# A nanobody against a helical face of an Okeania DUF2949 protein

A tryptophan stands out on one helical face of the target, a DUF2949 domain-containing protein from Okeania. It shares a hydrophobic patch with a methionine, two leucines and a phenylalanine, bordered by prolines and acidic side chains. The binder is a 122-residue nanobody. All structures here are modeled, so every effect on binding is a prediction rather than a measurement.

Target sequence: MEGDRKTTLFLNFLQEELAISAAAISVARKHSEASCGPLPMILWKFGMISLQQLQQIFDWHESYDSNTLCYDRPI

Starting nanobody: DVQLVESGGGLVQPGGSLRLSCAASGRTSSLYVMGWFRQAPGKEREFIGAIFLLYNFPYYALSEKGRFTISRDNSKNTLYLQMNSLRPEDTAVYYCAASTHFSYEANEFDYWGQGTLVTVSS

A model of the two together, with the target as the first chain:
Amino acid sequence: MEGDRKTTLFLNFLQEELAISAAAISVARKHSEASCGPLPMILWKFGMISLQQLQQIFDWHESYDSNTLCYDRPI
Amino acid sequence: DVQLVESGGGLVQPGGSLRLSCAASGRTSSLYVMGWFRQAPGKEREFIGAIFLLYNFPYYALSEKGRFTISRDNSKNTLYLQMNSLRPEDTAVYYCAASTHFSYEANEFDYWGQGTLVTVSS
């Protein structure tokens, strides 16, 4: 069974590299599902991450995207 | 490199509305943010707001109180600034800007348009 590997790696990045708590991520994911908003924007809008952490999220996406893989997918 | 071209400026009466456009061309794929600044005569360039391009999600200066809306045409590399309930103090040159970094500060943006003049006067 194939899970969404990018999503798994991204959530690990948020917790391990950015030290965002599992509780904050859980709250933000619930709102993301209800509003169809991207998780990083929910985190930022609720004050759970800084602009510097958001910059690191954008950098992560750029280094991860090896051209086409999730270019247009919001996570 | 990236080129930004603003359009849509002009004369408008107080209480009126105006929509500015910014067409982006060139190597736009590396941009993280596009945004709007303005500069009234004799004043420093003032941040209005920007959009996180990856998520198509706008954010605004803390002083901004909801009269202006930033949006983007996903198919055209075009950024918009919708300005409502315009006042004479909104008279300024409006600039489109873009960057690979986030900031509220003009000196942190890498690319700039030449500006479009908005005059609010009766």

Numbering runs sequentially along each chain and follows no antibody scheme. At the start, CDR1 places Tyr32 against the target's acidic edge, CDR2 spreads across target Met41, Trp44 and Phe58, and CDR3 lies along the helix bearing target Leu51 and Gln55. Each trial modifies the template, meaning the best design so far, and is compared with it.

## CDR2 and the rim of the site

Trial 1 makes the replacement F57D, and computed binding goes down. In the template, Phe57 of CDR2 rests on target Met41 and Trp44. The variant cannot be placed reliably, but the likely cost is trading a broad nonpolar ring for a short carboxylate that prefers water.

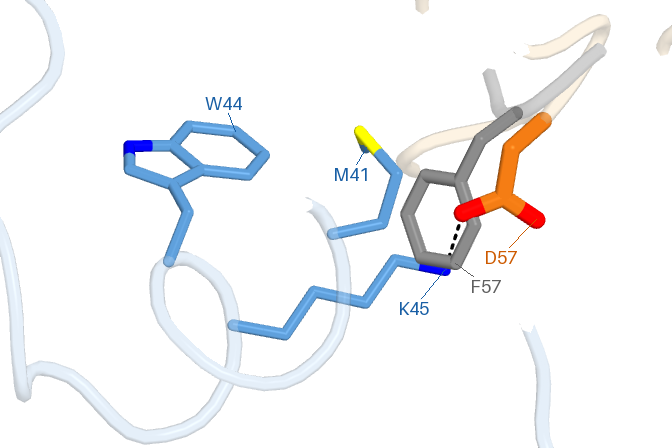
F57D beside target Met41, Trp44 and Lys45, with the old side chain gray, the new one orange and target residues blue. Here and below, any dashes link polar atoms that lie close in one sampled model; only those that persist from model to model count as bonds in the text.

Trial 2, S30Y+H101T, scores below the template. Ser30 in CDR1 only grazes target Glu62, and His101 in CDR3 just brushes target Gln55. Such marginal contacts do not explain the loss, and the variant's own arrangement is uncertain. Neither replacement can be blamed separately.

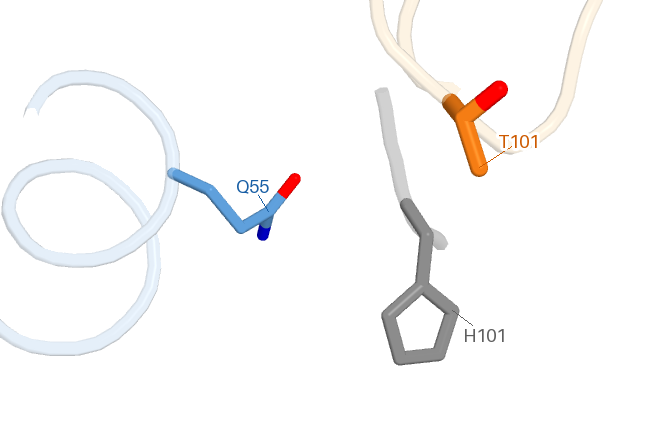
The H101T replacement beside target Gln55.

With Y55K in trial 3, computed binding falls. Tyr55 of CDR2 lies against target Pro38, Pro40, Met41, Phe58, Pro74 and Ile75, and hydrogen-bonds to the backbone of that isoleucine. Lysine yields no dependable model of the complex; presumably its thin, flexible chain cannot cover the surface that the ring does.

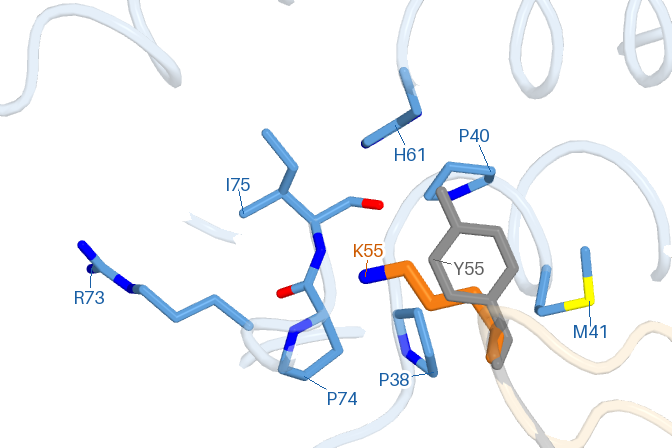
Y55K laid onto the template's pose, among target residues including Pro38, Pro40, Met41 and Ile75.

Trial 4 tries the opposite charge, Y55E, and scores far below the template. The same tyrosine contacts are at stake, and again the new geometry is unresolved. Since both charges lose, I infer that this proline-lined pocket prefers a neutral ring. Glutamate may suffer more because it offers less hydrocarbon than lysine and is costly to strip of water.

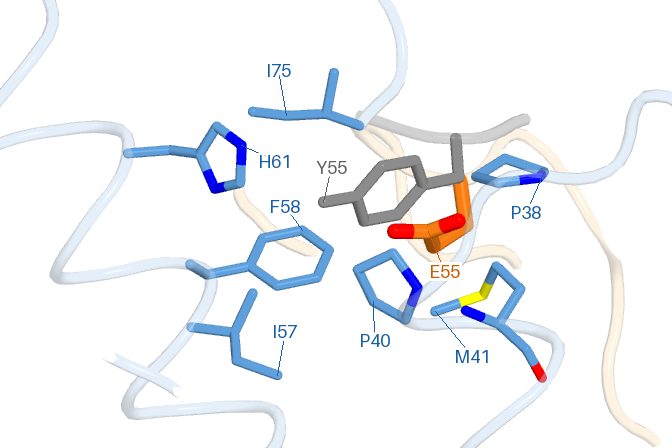
Y55E laid onto the template's pose, near target Pro38, Pro40, Met41, Phe58 and Ile75.

In trial 5, L54I lowers computed binding. The binder's Leu54, in CDR2, leans on target Phe58 and His61. Isoleucine is similarly hydrophobic but branches closer to the backbone, so shape is the probable issue, although there is no trustworthy pose to confirm it.

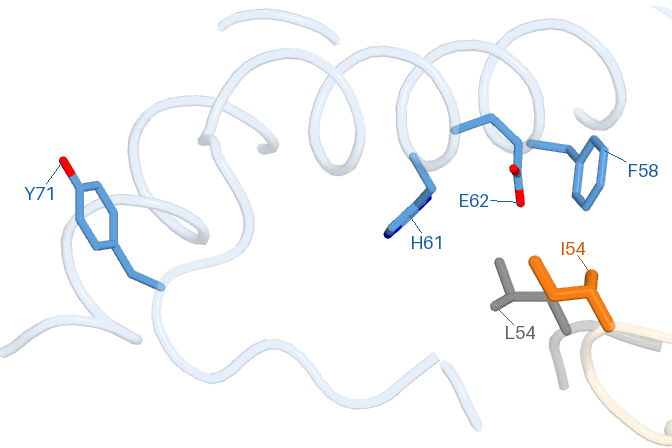
L54I with target Phe58, His61, Glu62 and Tyr71.

Trial 6, F57K, scores below the template. It removes the ring that meets target Met41 and Trp44, and where the lysine settles is unclear. Taken with the aspartate result, this suggests that the position needs nonpolar surface, whichever charge is offered in its place.

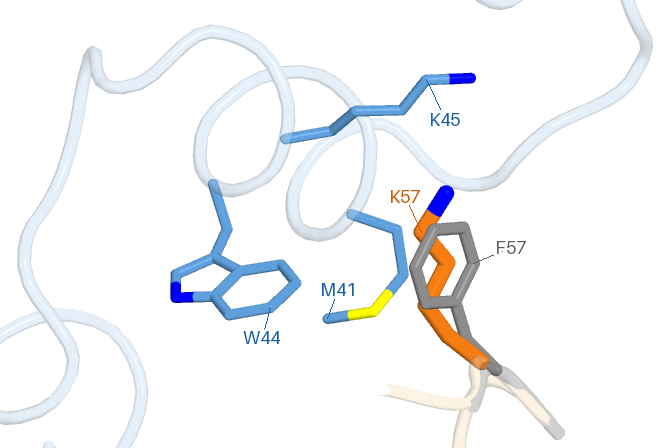
F57K superimposed on the template's pose, with target Met41, Trp44 and Lys45.

## CDR3 along the target helix

Trial 7 introduces F102R, and computed binding drops. The binder's Phe102 covers target Leu51, Leu54, Gln55 and Phe58, while its backbone hydrogen-bonds to that glutamine. The arginine complex is too uncertain to read, but a charged guanidinium group would be poorly solvated on this largely oily stretch.

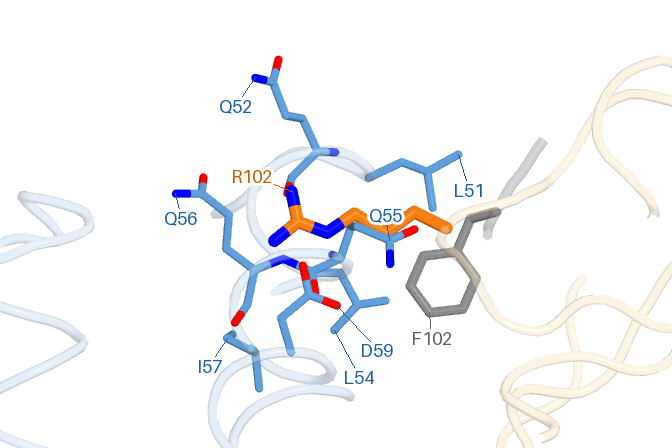
F102R laid onto the template's pose, near target Leu51, Leu54, Gln55 and Asp59.

Trial 8 introduces T100R, and computed binding goes up. The binder's Thr100 contributes only a backbone hydrogen bond to target Gln55. Arg100 keeps that bond and adds a salt bridge to target Glu62. The gain plausibly comes from a long, positive side chain reaching the acidic edge, where its charge has a partner. This variant becomes the template.

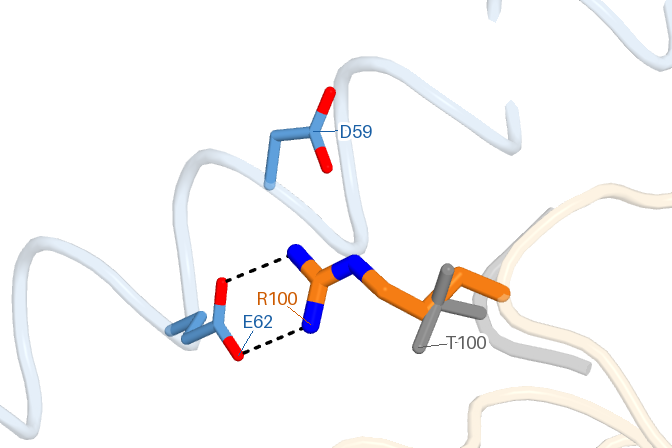
T100R with target Asp59 and Glu62.

Y104L, in trial 9, scores far below the new template. Tyr104 of CDR3 rests on target Leu51, and the leucine variant has no well-defined placement. One contact hardly accounts for so large a loss. The tyrosine may also support the loop's shape in this sequence, though that is conjecture.

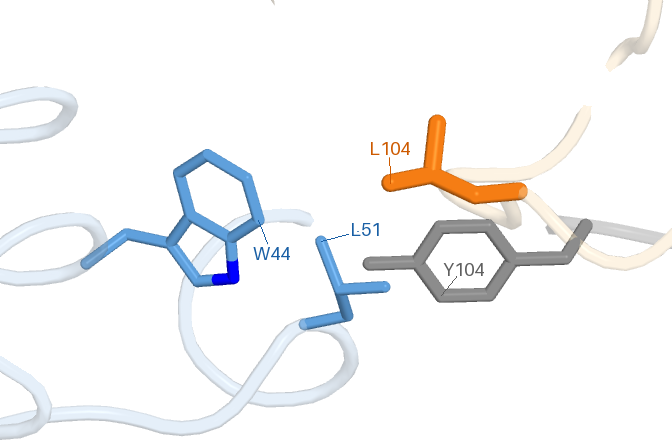
Y104L beside target Trp44 and Leu51.

In trial 10, R100Y sends computed binding down. Tyr100 preserves the backbone bond to target Gln55 but cannot form the salt bridge to Glu62, and the binder's Tyr32 also loses its packing against target Asp59. Threonine, arginine and tyrosine all make the backbone bond, so arginine's advantage in this template probably lies in its charge. Arg100 stays.

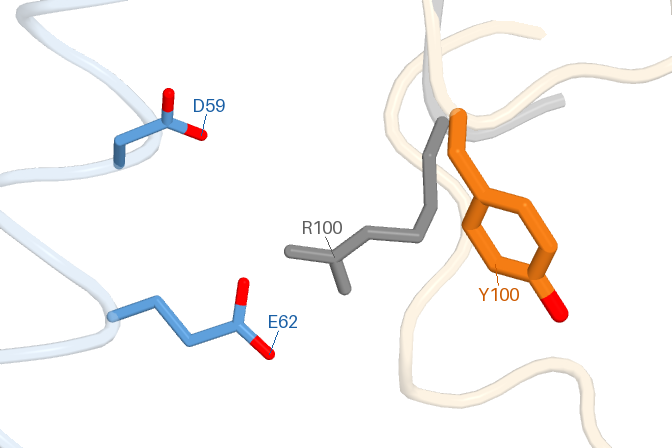
R100Y near target Asp59 and Glu62.

## The flanks of CDR2

Trial 11, L54Y, scores below the template. The binder's new Tyr54 still meets target Phe58 and His61 and adds a hydrogen bond to target Lys6, while its neighbor Tyr55 gains one to His61. The contacts alone do not explain the decline. Exposed hydrogen bonds often gain little over bonds to water, and with isoleucine also losing, leucine's particular shape may simply fit better.

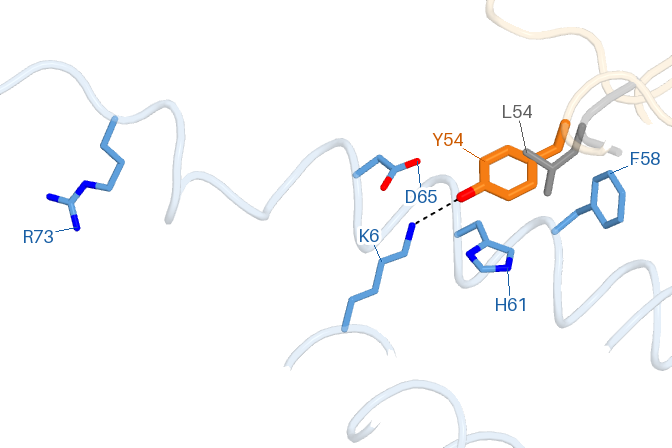
L54Y among target Lys6, Phe58, His61, Asp65 and Arg73.

Trial 12, F57W, scores above the template. In the current model, the binder's Phe57 contacts only target Met41; Trp57 keeps that contact and extends to target Pro38. A larger aromatic face probably buries more nonpolar surface, and proline rings stack well against indoles. That reading also fits the losses with aspartate and lysine here. Trp57 joins Arg100 in the template.

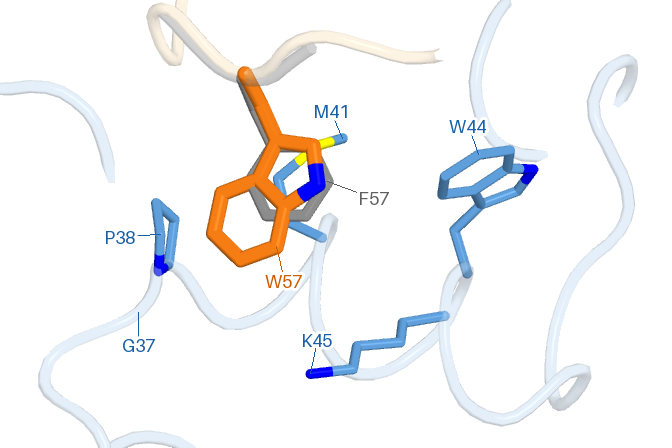
F57W with target Gly37, Pro38, Met41, Trp44 and Lys45.

Trial 13 combines Y32V+W57D, and computed binding goes down sharply. In the template, Tyr32 of CDR1 lies against target Gln55, Phe58 and Asp59 and hydrogen-bonds to Asp59 and Glu62, while Trp57 covers target Pro38 and Met41. Valine has neither the reach nor the hydroxyl of tyrosine, and aspartate has already fared poorly at position 57. No reliable complex emerges, and the loss cannot be divided between the two replacements.

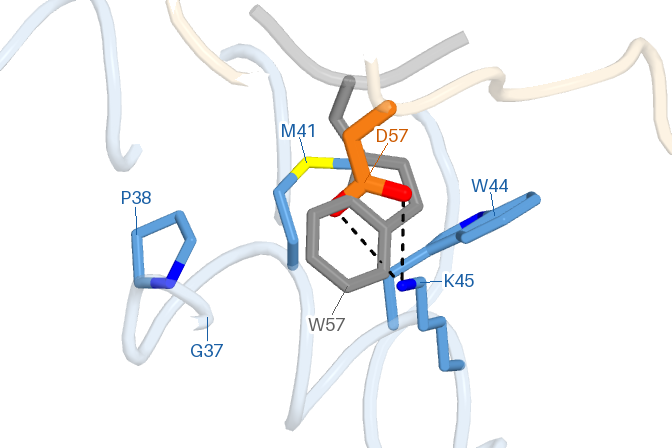
The W57D replacement with target Gly37, Pro38, Met41, Trp44 and Lys45.

## The patch around target Trp44 and Leu51

Trial 14 combines F102V+Y104L, and computed binding rises. Val102 keeps the phenylalanine's contacts with target Leu54, Gln55 and Phe58, including the backbone hydrogen bond, but gives up Leu51. Leu104 still touches target Leu51 and now reaches Trp44. Meanwhile, the binder's Arg100 loses both its backbone bond to target Gln55 and its salt bridge to Glu62.

Y104L alone scores far below its template in trial 9, so its effect appears to depend on context. Perhaps the smaller residue at 102 lets CDR3 settle with the leucine against target Trp44. However, F102V is never tested alone, and the template has also acquired Trp57 since then. The gain belongs to the pair, and both are carried forward.

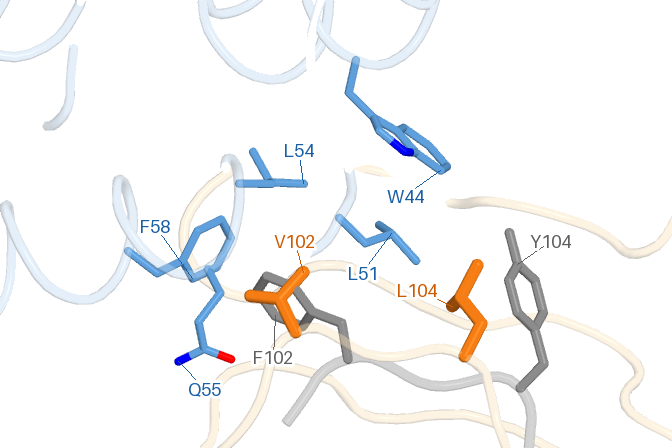
F102V+Y104L against target Trp44, Leu51, Leu54, Gln55 and Phe58.

With F52M, trial 15 scores far below the template. Phe52 of CDR2 sits centrally, touching target Met41, Trp44, Leu51, Leu54 and Phe58. Methionine retains all but Leu51, and the binder's Leu104 also slips away from target Trp44. The penalty is large for so much retained contact, which suggests that a rigid, flat ring fills this space and organizes its neighbors better than a flexible chain.

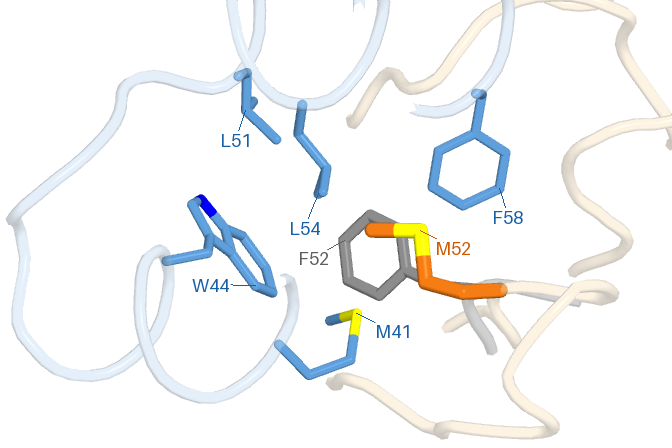
F52M among target Met41, Trp44, Leu51, Leu54 and Phe58.

Trial 16 makes L104K, and computed binding declines. Lys104 holds on to target Leu51 but loses Trp44. Other contacts go too: binder Leu54 with target Pro74, binder Tyr55 with target Ile75, and binder Val102 with target Leu54. A charge on this hydrophobic patch seems to disturb the seating of both CDR2 and CDR3.

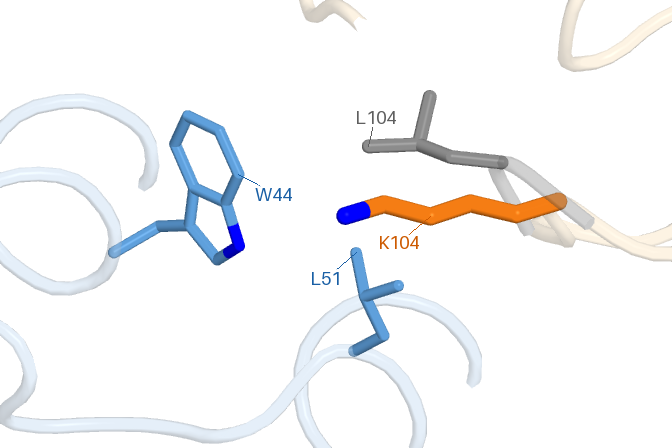
L104K beside target Trp44 and Leu51.

V102S, in trial 17, scores below the template. Ser102 keeps the valine's contacts with target Leu54, Gln55 and Phe58 and its backbone hydrogen bond. It adds bonds to the target's backbone at Leu51 and Gln55 and to the Gln55 side chain. These probably fail to repay the cost of desolvating a hydroxyl and losing nonpolar bulk. The earlier loss with arginine also points to a hydrophobic preference here.

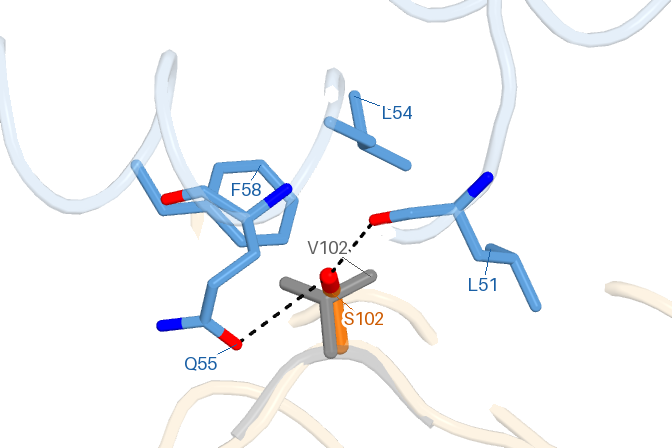
V102S with target Leu51, Leu54, Gln55 and Phe58.

In trial 18, Y59F leaves computed binding about level. Either ring at this CDR2 position rests on target Trp44, so the hydroxyl appears to contribute little. The template keeps Tyr59.

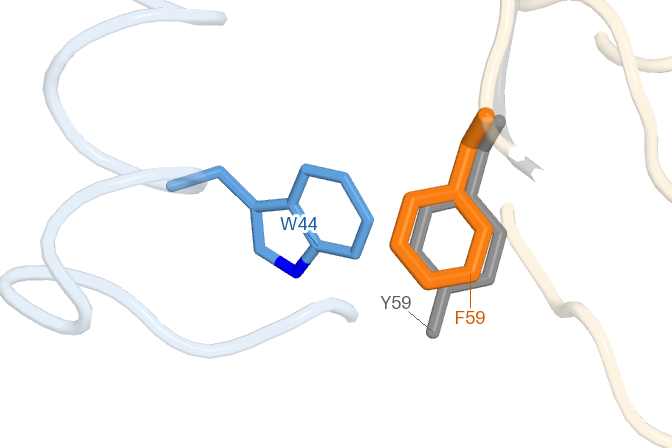
Y59F beside target Trp44.

## The whole interface

The best design of the series is the variant from trial 14, which carries F57W+T100R+F102V+Y104L relative to the start. It scores far above the starting nanobody, and its interface is predicted with confidence.

Final nanobody: DVQLVESGGGLVQPGGSLRLSCAASGRTSSLYVMGWFRQAPGKEREFIGAIFLLYNWPYYALSEKGRFTISRDNSKNTLYLQMNSLRPEDTAVYYCAASRHVSLEANEFDYWGQGTLVTVSS

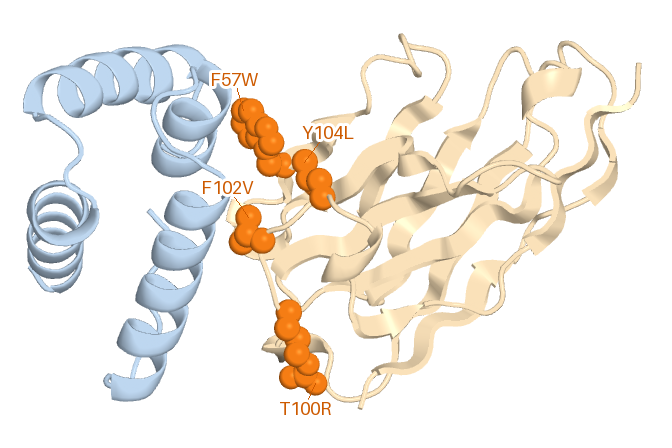
The final complex, with the target pale blue, the binder pale orange and side chains that differ from the start as orange spheres.

The predictions favor a binder that covers this face with closely fitted nonpolar side chains, led by the aromatics of CDR2. Phe52 occupies the center, among target Met41, Trp44 and Phe58. Tyr55 fills the proline-lined pocket and bonds to the target backbone at Ile75, and Trp57 spans target Pro38 and Met41. Binder position 54 prefers leucine to isoleucine or tyrosine, while position 59 accepts either tyrosine or phenylalanine.

In CDR3, the models favor Val102 and Leu104 as a compact hydrophobic pair, with a backbone hydrogen bond from 102 to target Gln55. Polar groups suit the acidic edge, where the binder's Tyr32 bonds to target Asp59 and Glu62, although its contribution is never isolated. Arginine is the preferred residue of those tried at 100, but its salt bridge is absent from the final model.

The predictions argue against charge at binder positions 55, 57, 102 and 104, against a flexible substitute for the ring at 52, and against giving up nonpolar fit for extra hydrogen bonds. They also suggest judging neighboring CDR3 replacements together, since a residue that lowers computed binding in one setting can be part of an improvement in another.